# A helical minibinder against an NYN domain protein

The starting design is a three-helix minibinder of 65 residues that lays its first two helices against an NYN domain-containing protein from Acetobacteraceae.

The target sequence, possibly a single domain of that protein: MHLAYVDCSNLFIEAQKVSAVSHGLARSLADARDRRVTDLHYRLDLNRLMALLQWLEHPVRAMLFGSITASNAALWHHAEGAGFEVTVVERGFAGREKQVDTSLVARLCRDAYRDARPGLDRITLVAGDGDYLPAVQQLVADGFDVTLAYWAHASRELREAASRFQPLDPFVEDLSL

The starting binder: DIESIIRYFSFYLRLINKADAATSSQIDLIERAYKFLKKYSDKNEKIKELYKEFKKKLEKFKKKR

Co-folded model of the target and the binder:
Amino acid sequence: MHLAYVDCSNLFIEAQKVSAVSHGLARSLADARDRRVTDLHYRLDLNRLMALLQWLEHPVRAMLFGSITASNAALWHHAEGAGFEVTVVERGFAGREKQVDTSLVARLCRDAYRDARPGLDRITLVAGDGDYLPAVQQLVADGFDVTLAYWAHASRELREAASRFQPLDPFVEDLSL
Amino acid sequence: DIESIIRYFSFYLRLINKADAATSSQIDLIERAYKFLKKYSDKNEKIKELYKEFKKKLEKFKKKR
């Protein structure tokens, strides 16, 4: 069994930066970040992300986490159509905005420790934020096979803590609409 | 629709082509894709090409396992 957890918070904008480097609009990911350069025409296809997750291991149960904004309402319908179980987190007051990552971690840990078999079942985290480090460290220490799948500029500590890192950058054009 | 099928499985073939070897899970996925493409192979030339490529990869990876 393969359990996949996708944090959408920055997934798409970071993909646009990777595409920008691929097309020569920026010299590097650091350059794209510093100058805020994105490939505005790039659109990540969630159906293709699902296909990549299935390719890593099937059957896959994939869960996608994000927050509501005025600009992303249709995104959640597309995610469900691609086969993701969608969790949308409402924004709280004062911008206490770790709710996407805390919701994801709570679900991941419950599923892993209740339902998954260490060493037999696979976990994929699609996220780049270093805030996931404590959860990944604990899961790996407890014998879970945790793949981090994200852009190569994901937190270095997070990439190193996972059982395996699958960079998405080689697939950036393949993952586009 | 036919164009969506072609785009999806062309992408999938590119994933397969980047792999050095295949796990049992991956071989099963290639087999499912091959059987699906076979159903439509007589209706579209691009699907027929995809079907043949998936068949070739399936045979190659099964022998290496």
């Amino acid at each position: 069994m393969h359990l996949a957890y996708v944090d959408c918070s920055n997934l798409f904008i970071e993909a646009q930066k990777v595409s920008a480097v691929s097309h020569g609009l920026a010299r590097s990911l650091a350059d794209a970040r510093d100058r805020r350069v994105t490939d505005l025409h790039y659109r990540l296809d969630l159906n293709r992300l699902m296909a990549l997750l299935q390719w890593l291991e099937h059957p896959v149960r994939a869960m996608l986490f994000g927050s509501i904004t005025a600009s992303n309402a249709a995104l959640w319908h597309h995610a469900e159509g691609a086969g993701f179980e969608v969790t949308v987190v409402e924004r709280g007051f004062a911008g206490r905005e770790k709710q996407v990552d805390t919701s994801l971690v709570a679900r991941l840990c419950r599923d892993a420790y209740r339902d998954a078999r260490p060493g037999l079942d696979r976990i994929t985290l699609v996220a780049g934020d270093g805030d996931y480090l404590p959860a990944v460290q604990q899961l790996v220490a407890d014998g879970f096979d945790v793949t981090l799948a994200y852009w190569a500029h994901a937190s270095r500590e997070l990439r190193e803590a996972a059982s395996r890192f699958q960079p998405l950058d080689p697939f950036v054009e393949d993952l586009s609409l | 629709d036919i164009e969506s099928i072609i785009r999806y499985f062309s992408f999938y073939l590119r994933l397969i082509n980047k792999a050095d070897a295949a796990t049992s899970s991956q071989i099963d996925l290639i087999e499912r894709a091959y059987k699906f493409l076979k159903k439509y192979s007589d209706k579209n030339e691009k699907i027929k090409e995809l079907y043949k490529e998936f068949k070739k990869k399936l045979e190659k990876f099964k022998k290496k396992r």

On binder helix 1, Phe11 and Leu15 cover a largely hydrophobic patch around target Ala51, Leu52 and Phe171, while Arg14 and Lys18 form salt bridges to target Asp174. Helix 2 meets target His58, and both helices close around target Trp55. Nothing here has been measured at the bench: structures and outcomes alike are computed predictions. Each mutant carries one or more swaps in the binder and is compared with the baseline, the best design up to that point.

## Around target Trp55 and Phe171

As a result of I16F+A19N+S25D, affinity toward the target is predicted to fall, and the baseline stands. In the starting binder, Ile16 rests against target Trp55, Ala19 grazes the same ring, and Ser25 hydrogen-bonds to target His58. The mutant cannot be placed reliably. Phenylalanine may crowd the tryptophan, or aspartate may upset the hydrogen bonds, but the effects cannot be separated.

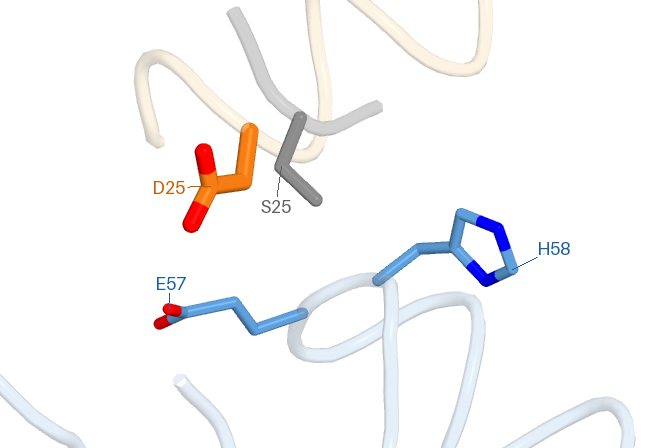
S25D beside target Glu57 and His58, with the old side chain in gray, the new one in orange and target residues in blue. In every panel, a dashed line is a polar contact in that particular model; the description keeps to bonds found in a majority of the models.

Predicted binding under K18M is improved, and this mutant becomes the baseline. The lysine pairs with target Asp174, hydrogen-bonds to the backbone of target Pro170 and leans on target Phe171. Methionine keeps only the aromatic contact, while binder Arg7 gains a hydrogen bond to the backbone of target Glu173. A neutral side chain probably suits the ring better, since it has no charge to strip of water.

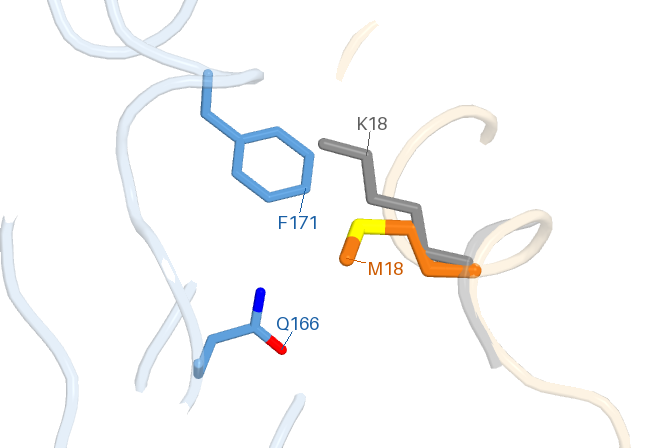
K18M with target Gln166 and Phe171, the old binder superposed on the new pose.

With L15M, modelled binding improves, and the swap is carried forward. Methionine touches the same target residues as leucine (Leu52, Trp55 and Phe171), and binder Met18 now reaches target Pro170. The contacts explain little, though an unbranched, flexible chain may settle more easily between the rings.

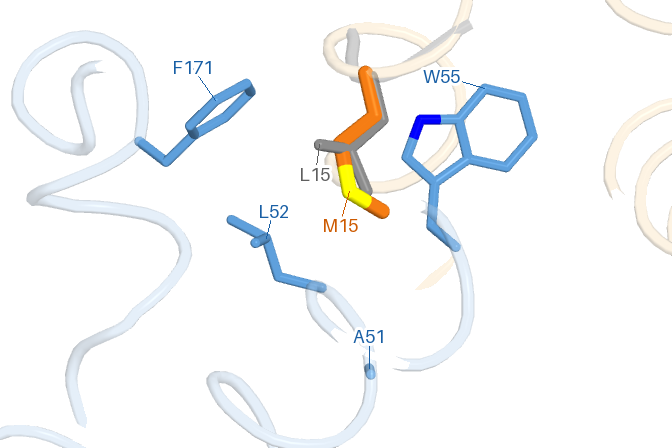
L15M among target Ala51, Leu52, Trp55 and Phe171.

As a result of R14V+M15F+Q26H, a great deal of predicted affinity is lost, and the mutant is dropped. Valine cannot replace the salt bridge from binder Arg14 to target Asp174. Phenylalanine puts a rigid ring in place of the pliable Met15, and histidine may miss the hydrogen bond from binder Gln26 to the backbone of target Trp55. No trustworthy complex emerges, and any of the three could be responsible.

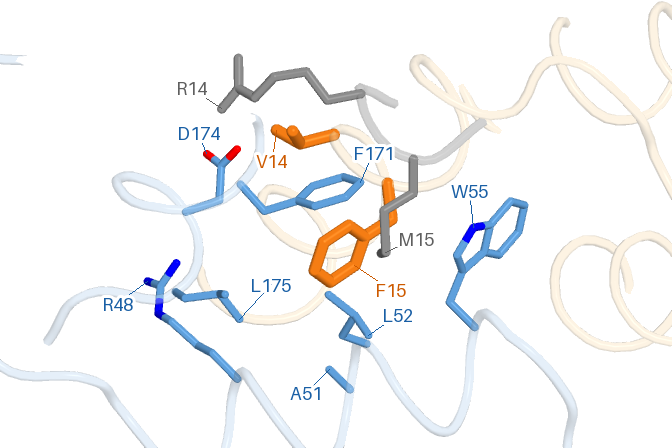
M15F and R14V facing target Arg48, Leu52, Trp55, Phe171 and Asp174.

Binding under Q26A is predicted to be severely impaired, so the glutamine stays. From helix 2, binder Gln26 both lies against target Trp55 and hydrogen-bonds to its backbone. Alanine has neither the reach nor the amide, and the binder's placement becomes uncertain. Because this swap comes alone, it points to the glutamine as an anchor.

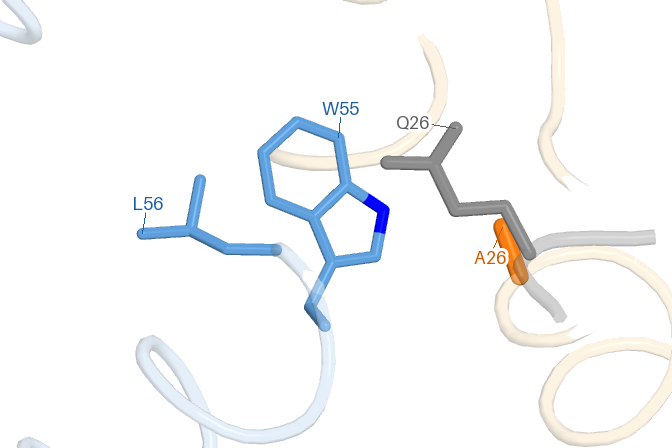
Q26A next to target Trp55 and Leu56.

## The polar edges and the binder's N-terminus

With R7K+S25H+Q26T, computed binding weakens sharply, and none of the swaps is kept. In the baseline, binder Arg7 hydrogen-bonds to target Glu173 and Ser176, Ser25 to target His58, and Gln26 to target Trp55. The mutant alters both edges of the site and has no dependable binding mode. Shortening position 26 is a plausible cause, given Q26A, but the other swaps may contribute.

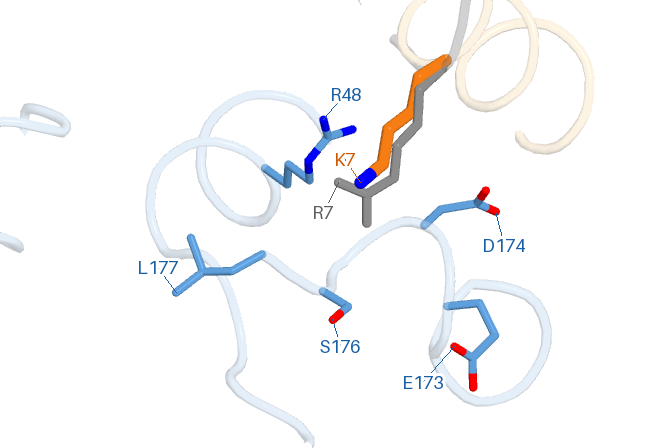
R7K near target Arg48, Glu173, Asp174, Ser176 and Leu177.

As a result of R7Y, expected affinity drops steeply, and the arginine is retained. Binder Arg7 looks like a liability because it lies against target Arg48, another positive charge. Yet it also donates hydrogen bonds to the target backbone at Glu173 and Ser176, and the tyrosine mutant cannot be docked with any certainty. Those bonds, which suit a guanidinium group, seem to outweigh the repulsion.

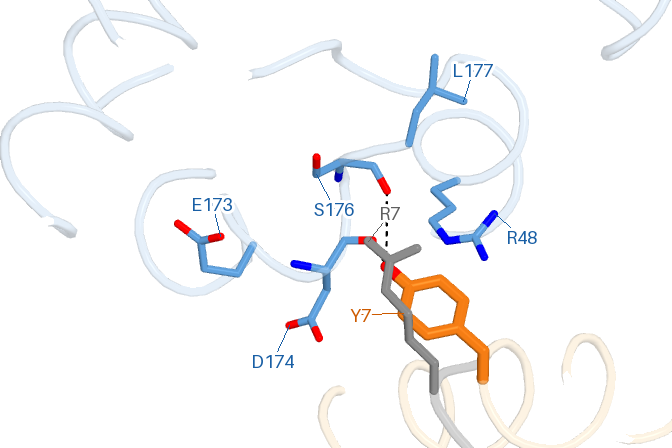
R7Y with target Arg48, Glu173, Asp174, Ser176 and Leu177.

Predicted binding under D1S is preserved, leaving the baseline as it is. Neither aspartate nor serine makes a lasting contact with the target from the binder's N-terminus, so the charge there appears to matter little.

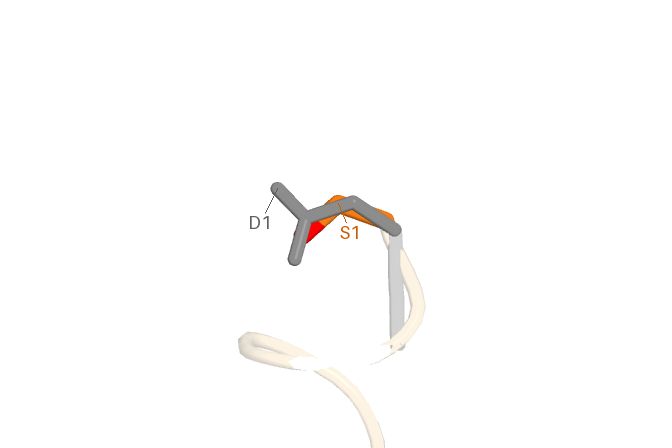
D1S, with no target residue close enough to draw.

## Helix 1 along target Arg48 to Trp55

With I16A, binding is predicted to improve, giving a new baseline. Alanine still touches target Trp55, as isoleucine does. The gains appear further along the helix, where binder Phe11 picks up target Ala51 and Leu175, and binder Tyr12 also meets that alanine. A small, helix-favoring residue probably lets helix 1 sit more snugly, which would also fit the poorer showing of the mutant carrying I16F.

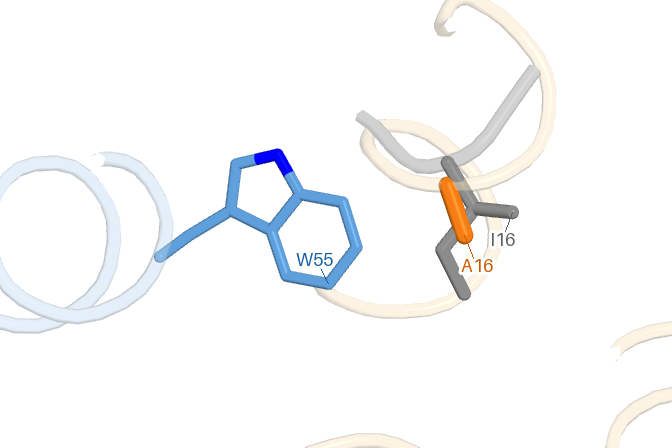
I16A against target Trp55.

As a result of F11N, much of the computed affinity is lost, and the swap is discarded. Binder Phe11 fills a pocket lined by target Arg48, Ala51, Leu52, Phe171, Asp174 and Leu175. The mutant's position on the target is unresolved, but a short polar amide would presumably leave this pocket underfilled and find few partners on its greasy walls.

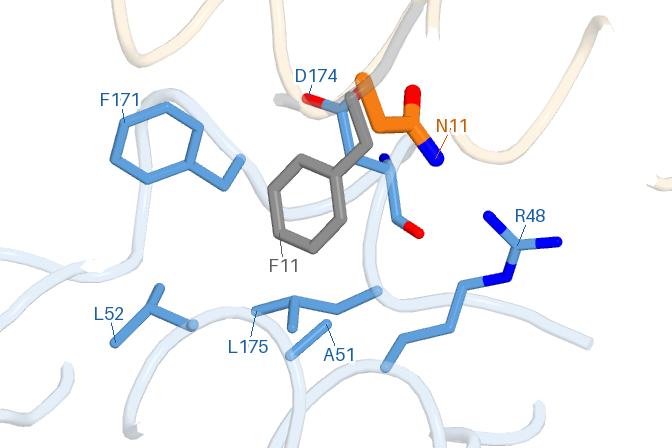
F11N, superposed on the earlier design's pose, among target Arg48, Ala51, Leu52, Phe171, Asp174 and Leu175.

Modelled binding under F11L+K56E+R65Q is impaired, so the baseline is unchanged. Binder Leu11 keeps target Arg48, Phe171 and Asp174 but lets go of Ala51, Leu52 and Leu175. Binder Tyr8 gains contact with target Ala51, and binder Ser25 loses target Glu57. Binder positions 56 and 65 stay off the interface, although both swaps make the net charge less positive. Looser packing may play a part, but the loss cannot be assigned to leucine alone.

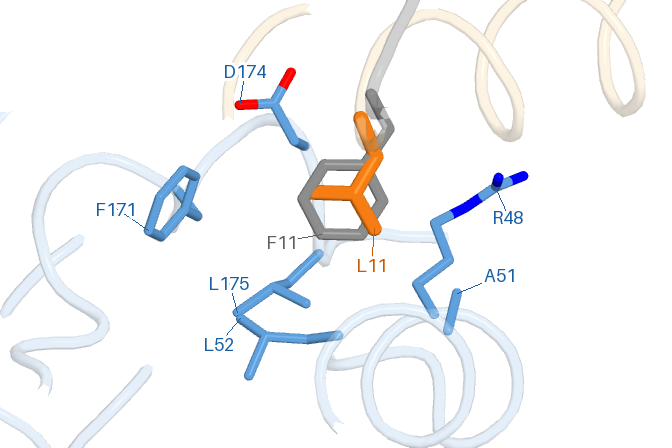
F11L surrounded by target Arg48, Ala51, Leu52, Phe171, Asp174 and Leu175.

With Y8T+F11L+A19Q, predicted binding improves, and all three swaps enter the baseline. Where binder Tyr8 only brushes the target, Thr8 hydrogen-bonds to target Arg48, and binder Ser4 now does so too. In the binder's loop, Gln19 lies against target Trp55 and hydrogen-bonds to it, whereas Ala19 has no lasting contact. Binder Arg7 shifts a backbone hydrogen bond from target Glu173 to Asp174.

This time binder Leu11 keeps all of phenylalanine's partners except target Leu175, so its fit seems to depend on the accompanying swaps. The new polar contacts may hold helix 1 down at both ends, though no single swap can be credited.

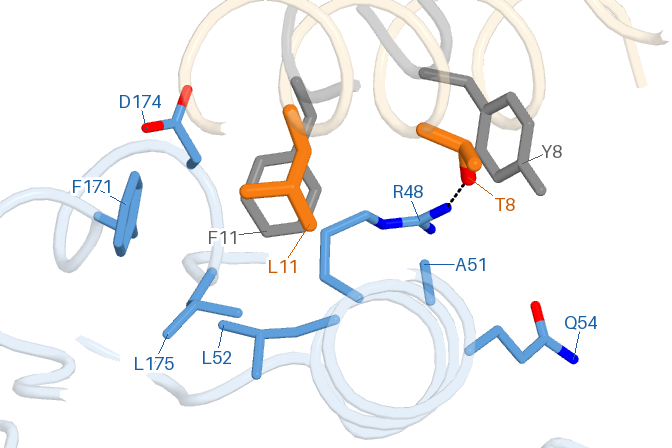
F11L and Y8T with target Arg48, Ala51, Leu52, Gln54, Phe171, Asp174 and Leu175.

## The bridge to target Asp174 and the binder's periphery

As a result of R14K, predicted affinity is neither gained nor lost, and the baseline keeps arginine. Lysine reproduces the salt bridge to target Asp174 and the hydrogen bond to the backbone of target Pro170. Binder Arg7 gives up some contact with target Arg48 and Asp174 at no evident net cost. Either long cation seems to serve at position 14.

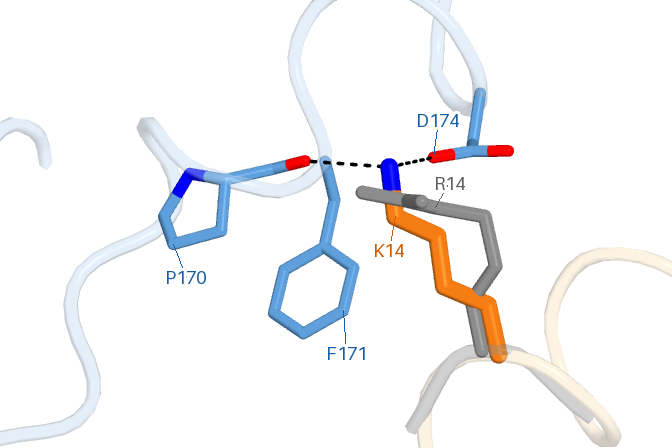
R14K beside target Pro170, Phe171 and Asp174.

Binding under R65Q is expected to be preserved, and the swap is not adopted. The binder's last residue has no stable contact with the target in either form. This makes R65Q an unlikely cause of the loss with F11L+K56E+R65Q.

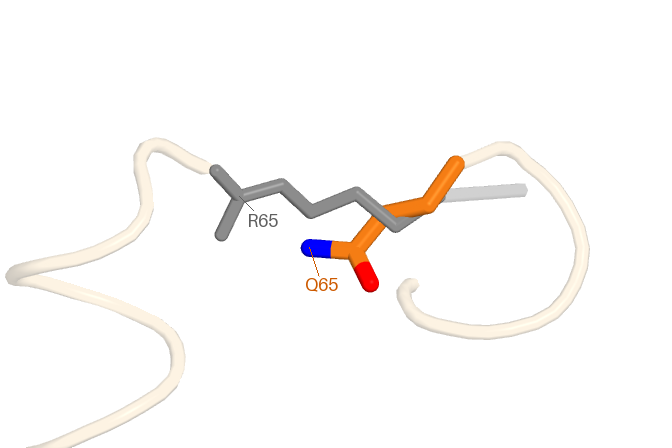
R65Q, with no target residue near enough to show.

With Y51E, computed binding holds steady, as does the baseline. Binder position 51 sits on helix 3, where neither side chain engages the target. Small shifts elsewhere, such as binder Arg14 meeting target Phe171 and binder Leu11 leaving target Ala51, have no clear net effect.

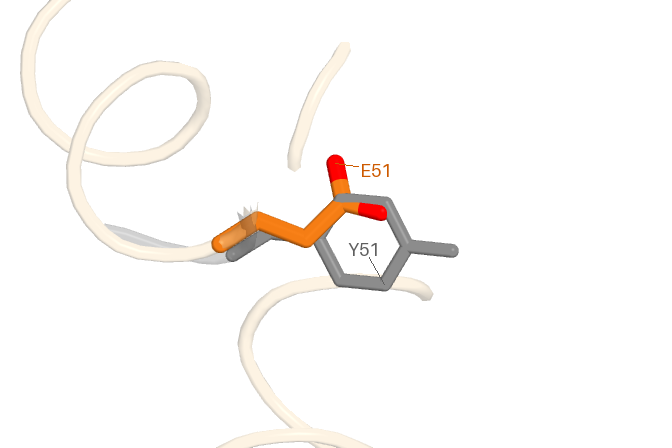
Y51E on the binder, with no target residue within drawing range.

## What the target wants

The best design overall carries Y8T+F11L+L15M+I16A+K18M+A19Q. It is predicted to bind far better than the starting design, and its interface is modelled with confidence.

Its sequence: DIESIIRTFSLYLRMANMQDAATSSQIDLIERAYKFLKKYSDKNEKIKELYKEFKKKLEKFKKKR

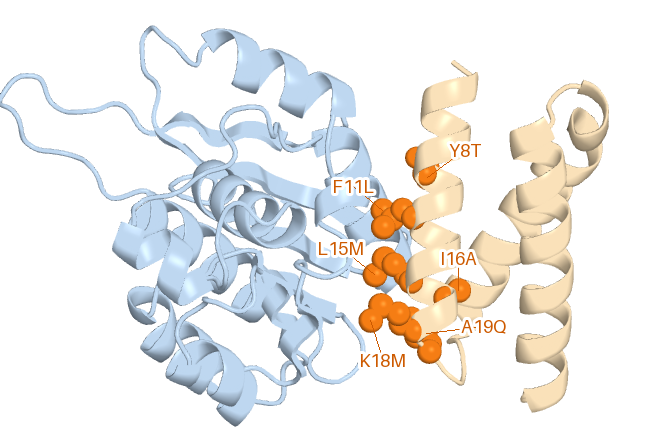
The whole final complex, with the target in pale blue, the binder in pale orange and the side chains that differ from the start as orange spheres.

The predictions favor a hydrophobic stripe along binder helix 1, laid over target Ala51, Leu52, Trp55 and Phe171. That means a sizeable nonpolar residue at position 11 (phenylalanine, or leucine in the company of Thr8 and Gln19), flexible methionines at 15 and 18, and a small residue at 16.

Around the stripe, they favor well-placed polar groups: binder Arg7 reaching the target backbone near Ser176, arginine or lysine at 14 facing target Asp174, and binder Gln26 holding the backbone of target Trp55. The best design also has Ser4 and Thr8 on target Arg48, Gln19 on target Trp55, and Ser25 and Asp28 on target His58, although none of these is tested alone.

The changes to avoid, on these predictions, are a small polar residue at 11, a shortened side chain at 26 and tyrosine in place of binder Arg7. Single swaps away from the interface, at binder positions 1, 51 and 65, leave expected binding about where it is.